A nanobody against a putative Se/S carrier protein-like domain

The starting design was a nanobody of 113 residues, seated against the strands and loops of a putative Se/S carrier protein-like domain-containing protein from Syntrophomonadaceae. All structures and changes in binding described here were predicted by computation, and none was confirmed by measurement.

Target sequence: MDKSLFRTNDYCLFTFGSTSHALKAEAHLKRIGANFITIPTLREISASCGLSIKMYCDNREAYYCSIKENNILVDGVYHVTKRGNKLELQKIEGK

Starting nanobody sequence: QVQLQESGGGLVQAGGSLRLSCAASGNIFIADAMGWYRQAPGKEREFVAAIEILGRTYYADSVKGRFTISRDNAKNTVYLQMNSLKPEDTAVYYCASAIYDYWGQGTQVTVSS

In silico complex, binder last:
């Protein structure tokens, strides 16, 4: 894992509708050597599952497609930036 | 307010061991991915170890096999077990969160030869 991903303030998230899908996504991304971290779902996001996957946004399309091809459902995709003391969230459409 | 408080630093001879603790106080939920950084005099702060919510751990190459990061979620505490310490491990050690920008104030570790 690129250690800079641990504290980067500009990144993308996958959220999930169930813990089952979150764990399958985590296991799949591990198998393919993806660069990601599993984190608790940000409190600013209303989601059914408390687990999310953090990645560099440049990887989001490839990881999304790989997960979908393996019948794992992603509930939402978010772009996160930290500005001052606030996290700014933008939900990404069409993914 | 959220604070991270490190403890367990001190003076130790080369080859010795120390265990650092990082306790969260206030309303922070320590389930975040947590990590340890260190800063030696005249150097930039560098990554040491991290642990994510599902328990995967990550280490700088210089500490692999000697340091172990762990967490106790019931106590909102993250630990760094440091074995086989070397003089080059001498630094101030900082605890940090990944998602939210919280840092501890640091604890000094000094390894004498």
């Amino acid at each position: 894992m690129d250690k800079s991903l641990f504290r980067t303030n500009d990144y993308c998230l996958f959220t999930f509708g169930s813990t089952s899908h979150a764990l399958k996504a985590e296991a799949h991304l591990k198998r393919i050597g993806a660069n990601f971290i599993t984190i608790p779902t940000l409190r600013e996001i209303s989601a059914s599952c408390g687990l999310s996957i953090k990645m560099y946004c440049d990887n989001r399309e490839a990881y999304y497609c790989s997960i979908k091809e393996n019948n794992i459902l992603v509930d939402g995709v978010y772009h996160v930036t930290k500005r001052g003391n606030k996290l700014e969230l933008q939900k990404i459409e069409g993914k | 307010q959220v604070q991270l408080q490190e403890s367990g630093g001190g003076l130790v001879q080369a080859g010795g061991s120390l265990r650092l603790s990082c306790a969260a106080s206030g309303n922070i939920f320590i389930a975040d991915a947590m990590g340890w950084y260190r800063q030696a005099p005249g150097k930039e702060r560098e990554f040491v170890a991290a642990i994510e919510i599902l328990g995967r751990t990550y280490y700088a190459d210089s500490v692999k096999g000697r340091f172990t990061i762990s967490r106790d979620n019931a106590k909102n505490t993250v630990y760094l077990q440091m074995n086989s310490l070397k003089p080059e491990d001498t630094a101030v050690y900082y605890c940090a969160s990944a998602i939210y920008d919280y840092w501890g104030q640091g604890t000094q570790v000094t390894v004498s030869s």

Residues are numbered sequentially along each chain, without an antibody numbering scheme. The binder's A33, Y37, A50 and A98 gathered around F6 in the target's N-terminal loop, while its D101 formed a salt bridge with the neighbouring target R7. CDR2 lay against the target strand carrying T38, and CDR3 reached target P40 and L42. Each step edited the parent sequence, meaning the best design up to that point.

The first step, A98V in the binder's CDR3, was predicted to weaken binding. Alanine had rested against target F6, whereas the valine variant had no reliable placement on the target. A branched nonpolar side chain may have fitted poorly beside the ring, and the edit was dropped.

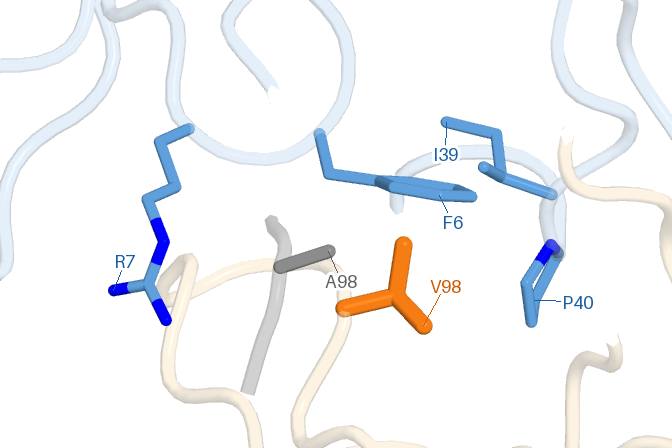
A98V beside target F6, R7, I39 and P40, with the old side chain gray, the new one orange and the target's residues blue. These views use one predicted model apiece and draw its polar contacts as dashes; some don't hold up in repeat predictions, and the text doesn't count them.

Upon I99V, also in CDR3, the modelled complex formed about as readily. Isoleucine had packed against target I39, P40 and L42, but the variant docked differently, with valine only grazing target K82 and L87. This said little about valine's fit in the original site, and the parent sequence stayed.

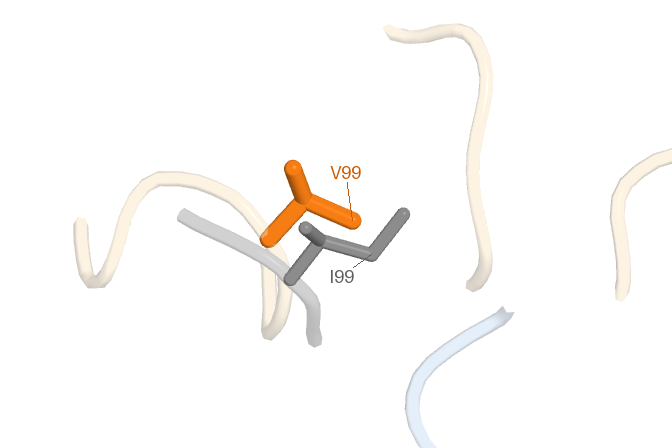
I99V, with the old binder laid onto the new pose and no target residue near enough to draw.

For A96L in CDR3, the prediction was little effect on binding. Alanine had touched target R7, and the longer leucine met target F6 instead. The binder lost the backbone hydrogen bond from its S97 to target R7 and the contact of its Y58 with target M1. Gains and losses perhaps cancelled, and the edit was not kept.

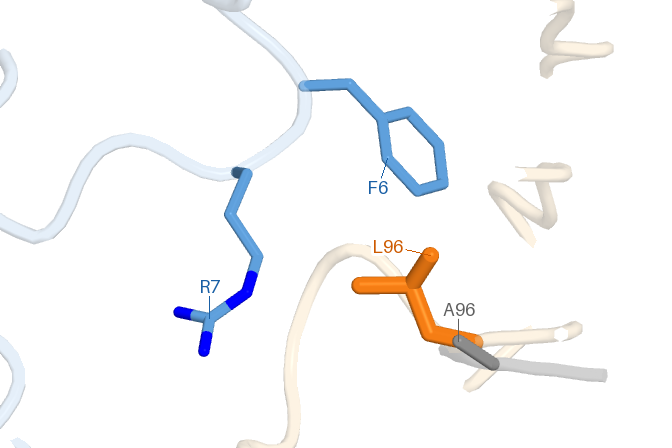
A96L with target F6 and R7.

Next to the parent sequence, the I53H variant was expected to bind about equally well. This CDR2 isoleucine had lain against target T38, I39, P40 and L51, a largely nonpolar patch. The more polar histidine made no lasting contact, and the binder sat differently, so the tie did not show that the patch accepted histidine. Isoleucine was retained.

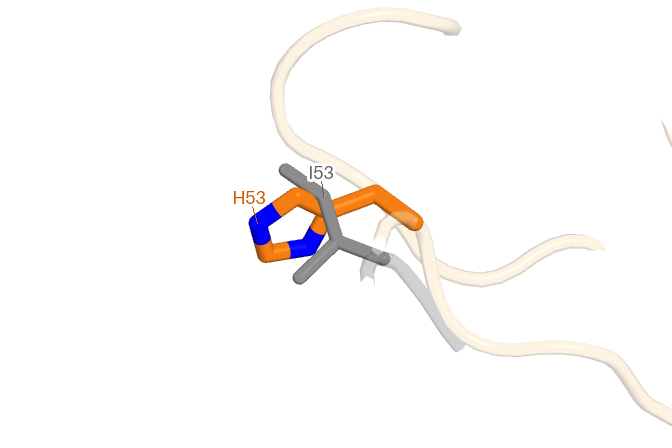
I53H, with the old binder superimposed on the new pose and no target residue within drawing range.

A33L in the binder's CDR1 weakened predicted binding. Alanine's methyl group had touched target F6, but with leucine no dependable complex emerged. There was probably too little room for the longer side chain, and the edit was discarded.

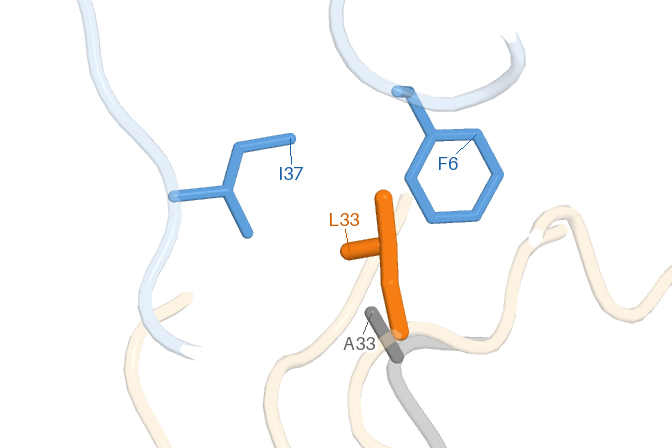
A33L laid onto the earlier design's pose, with target F6 and I37.

Upon A33V, the complex was predicted to form less readily. Valine is smaller than leucine, yet replacing the alanine beside target F6 again left the binder without a settled position. Even modest extra bulk seemed to be too much, so alanine stayed.

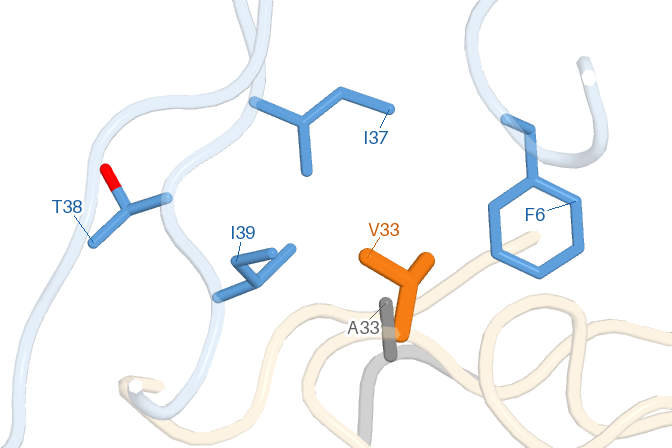
A33V laid onto the earlier design's pose, with target F6, I37, T38 and I39.

The computed verdict on L54F in CDR2 was reduced binding. Leucine had packed between target T38 and the helix residues L23 and E26, while phenylalanine gave no convincing arrangement. A broad, rigid ring may have been hard to accommodate between helix and strand, and it was not adopted.

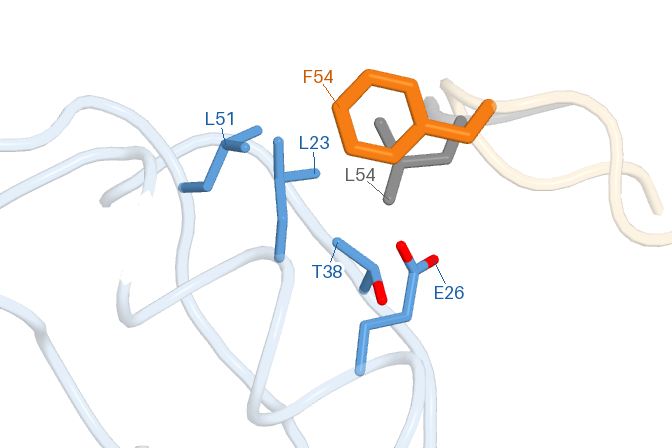
L54F with target L23, E26, T38 and L51.

The L54V variant was predicted to bind about as well as the parent sequence. It took a different pose, however, in which valine had no consistent contact to replace leucine's with target L23, E26 and T38. The contacts did not explain the tie, and leucine remained.

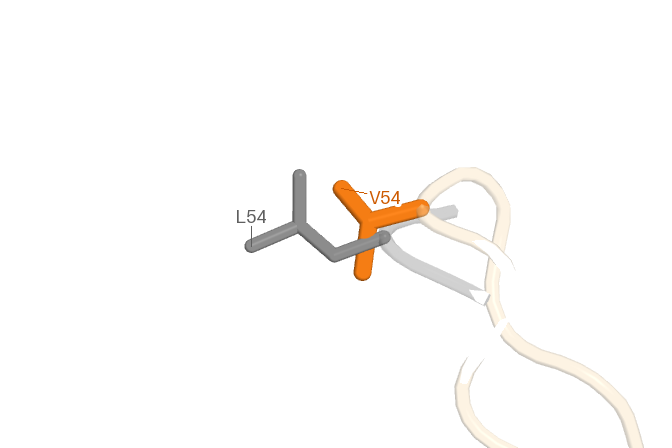
L54V, with the old binder laid onto the new pose and no target residue close enough to show.

E52G in the binder's CDR2 strengthened predicted binding. Glutamate had packed against target I37 and T38 and hydrogen-bonded to T38, including its backbone, whereas glycine only brushed these residues. Elsewhere, binder D32 gained contact with target P40, binder F47 moved from target K3 to S4 and F6, and binder Y58 left target M1. Removing a long, charged side chain may have let the surfaces settle together, outweighing the lost hydrogen bonds. The edit entered the parent sequence.

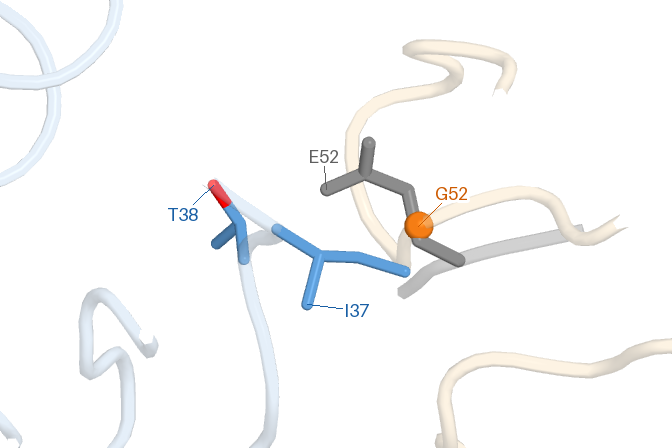
E52G with target I37 and T38.

Upon I99V, now alongside G52, the modelled complex formed more readily, and the edit was carried forward. This time valine kept isoleucine's contacts with target I39, P40 and L42. Those unchanged partners did not explain the gain, though the shorter side chain may have fitted more comfortably. The contrast with the earlier attempt suggested that the edit's value depended on the glycine in CDR2.

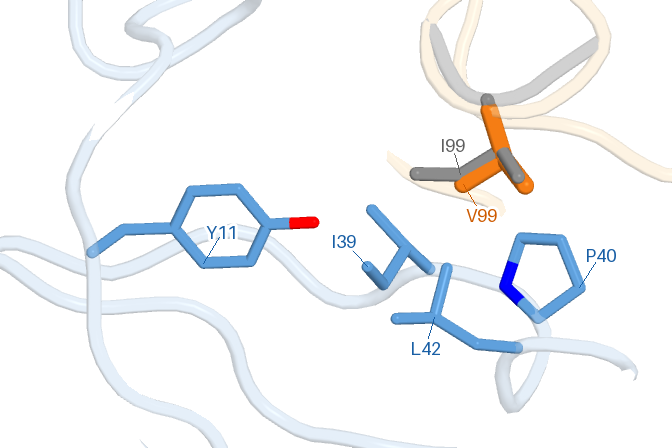
I99V with target Y11, I39, P40 and L42.

I53V was predicted to do little to binding. In the parent sequence, binder I53 now shared a backbone-to-backbone hydrogen bond with target T38. Valine preserved it and the packing against target T38, I39 and L51, but lost P40. Binder D101 gained a salt bridge with target K82, while binder A98 lost a backbone hydrogen bond to target R7. The exchange appeared roughly even, and isoleucine stayed.

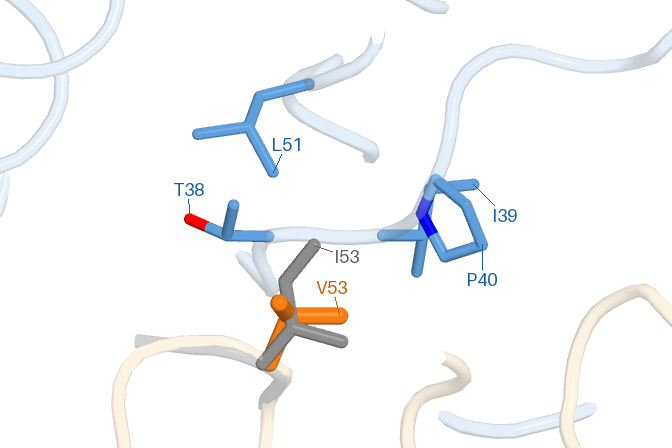
I53V with target T38, I39, P40 and L51.

Compared with the parent sequence, the I53L variant was expected to bind far worse. Isoleucine's packing and backbone bond to target T38 gave way to no reliable pose at all. Leucine has the same size but branches farther from the backbone. Since valine had held the site, branching at the β-carbon, which suits an extended backbone, probably mattered in this pose. The edit was rejected.

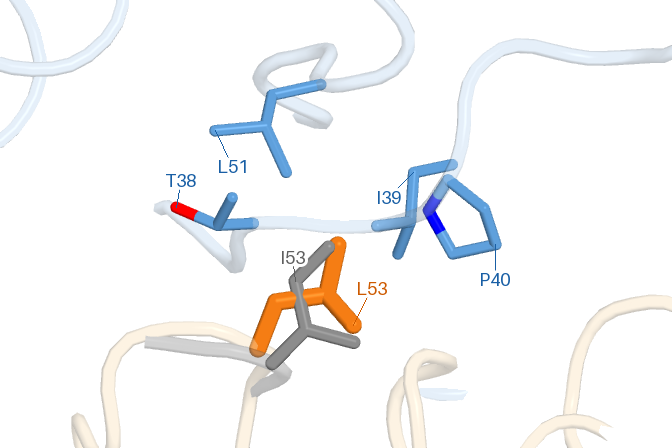
I53L laid onto the earlier design's pose, with target T38, I39, P40 and L51.

A98D in the binder's CDR3 strengthened predicted binding. Alanine had touched target F6 and hydrogen-bonded to target R7 through its own backbone. Aspartate packed against both, hydrogen-bonded to the backbone of R7 and formed a salt bridge with target K54, although binder Y37 lost a hydrogen bond to target D2. The short acidic side chain apparently satisfied polar partners that neither alanine nor valine could. It joined G52 and V99 in the parent sequence.

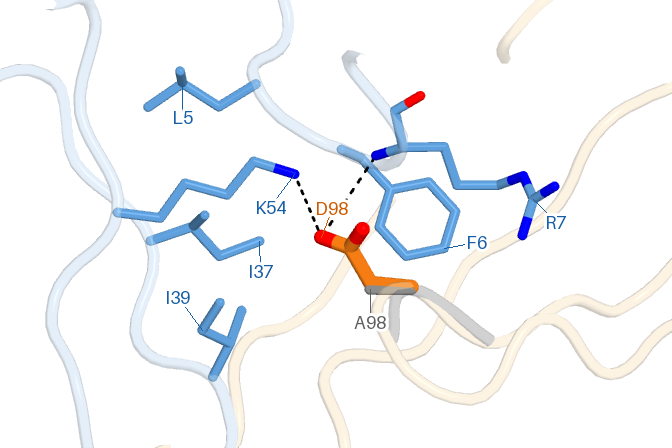
A98D with target L5, F6, R7, I37, I39 and K54.

Upon D98S, the complex was predicted to form far less readily, and no credible pose remained. Serine can make hydrogen bonds, but it is shorter than aspartate and has no charge to pair with target K54. Polarity alone seemed insufficient, and aspartate was kept.

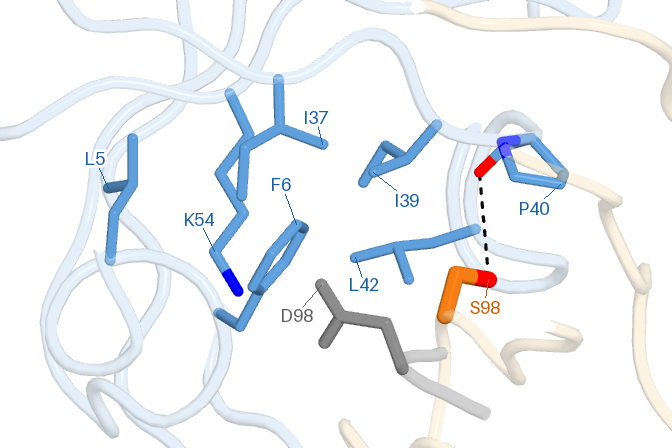
D98S with target L5, F6, I37, I39, P40, L42 and K54.

For A33V in this parent sequence, the prediction was sharply reduced binding. Alanine by now touched both target F6 and I37, and valine again left the binder's placement unresolved. The intervening edits had apparently made no extra room, so alanine remained.

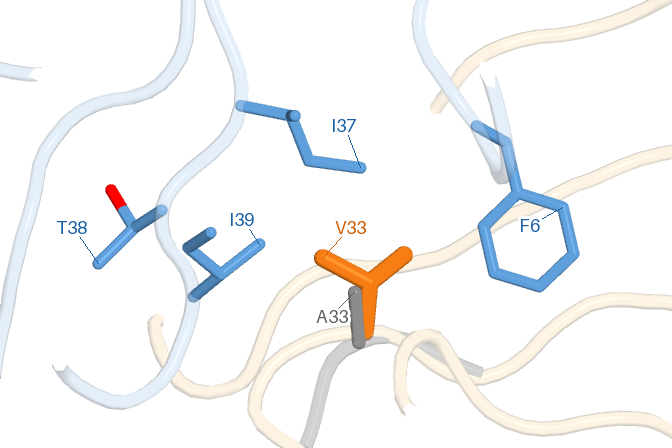
A33V laid onto the preceding design's pose, with target F6, I37, T38 and I39.

Next to the parent sequence, the D98L variant bound far worse in the prediction. Leucine kept contact with target F6 but lost the interactions with target R7 and K54, and the backbone bond between binder I53 and target T38 also disappeared. Leucine resembles aspartate in shape, so the loss pointed to the carboxylate as the important feature. The edit was dropped.

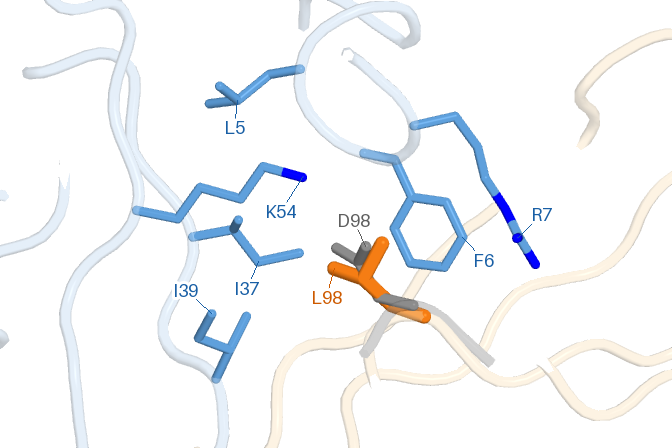
D98L with target L5, F6, R7, I37, I39 and K54.

The best design overall carried E52G, I99V and A98D. It had a confidently modelled interface and was predicted to bind far better than the starting design.

Final nanobody sequence: QVQLQESGGGLVQAGGSLRLSCAASGNIFIADAMGWYRQAPGKEREFVAAIGILGRTYYADSVKGRFTISRDNAKNTVYLQMNSLKPEDTAVYYCASDVYDYWGQGTQVTVSS

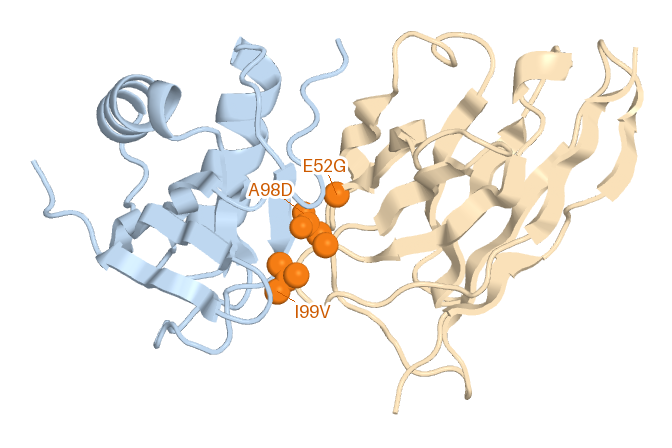
The whole final complex, with the target pale blue, the binder pale orange and the side chains that differ from the start as orange spheres.

For this target, the predictions favor a binder that closely surrounds target F6 and R7 while following the surface from target I37 to L42. They favor alanine at binder position 33, glycine over glutamate at 52, and aspartate at 98 to engage target K54 and the R7 backbone. The nonpolar contacts were best served by isoleucine or valine at binder position 53 and, with G52 present, valine at 99. Leucine at binder position 54 bridged the target's helix and strand. Binder Y37, F47 and A50 around target F6, and binder D101 and W103 against target R7, also carried the interface but were never varied. The predictions argue against added bulk at binder position 33, leucine at 53, phenylalanine at 54 and uncharged replacements for the aspartate at 98.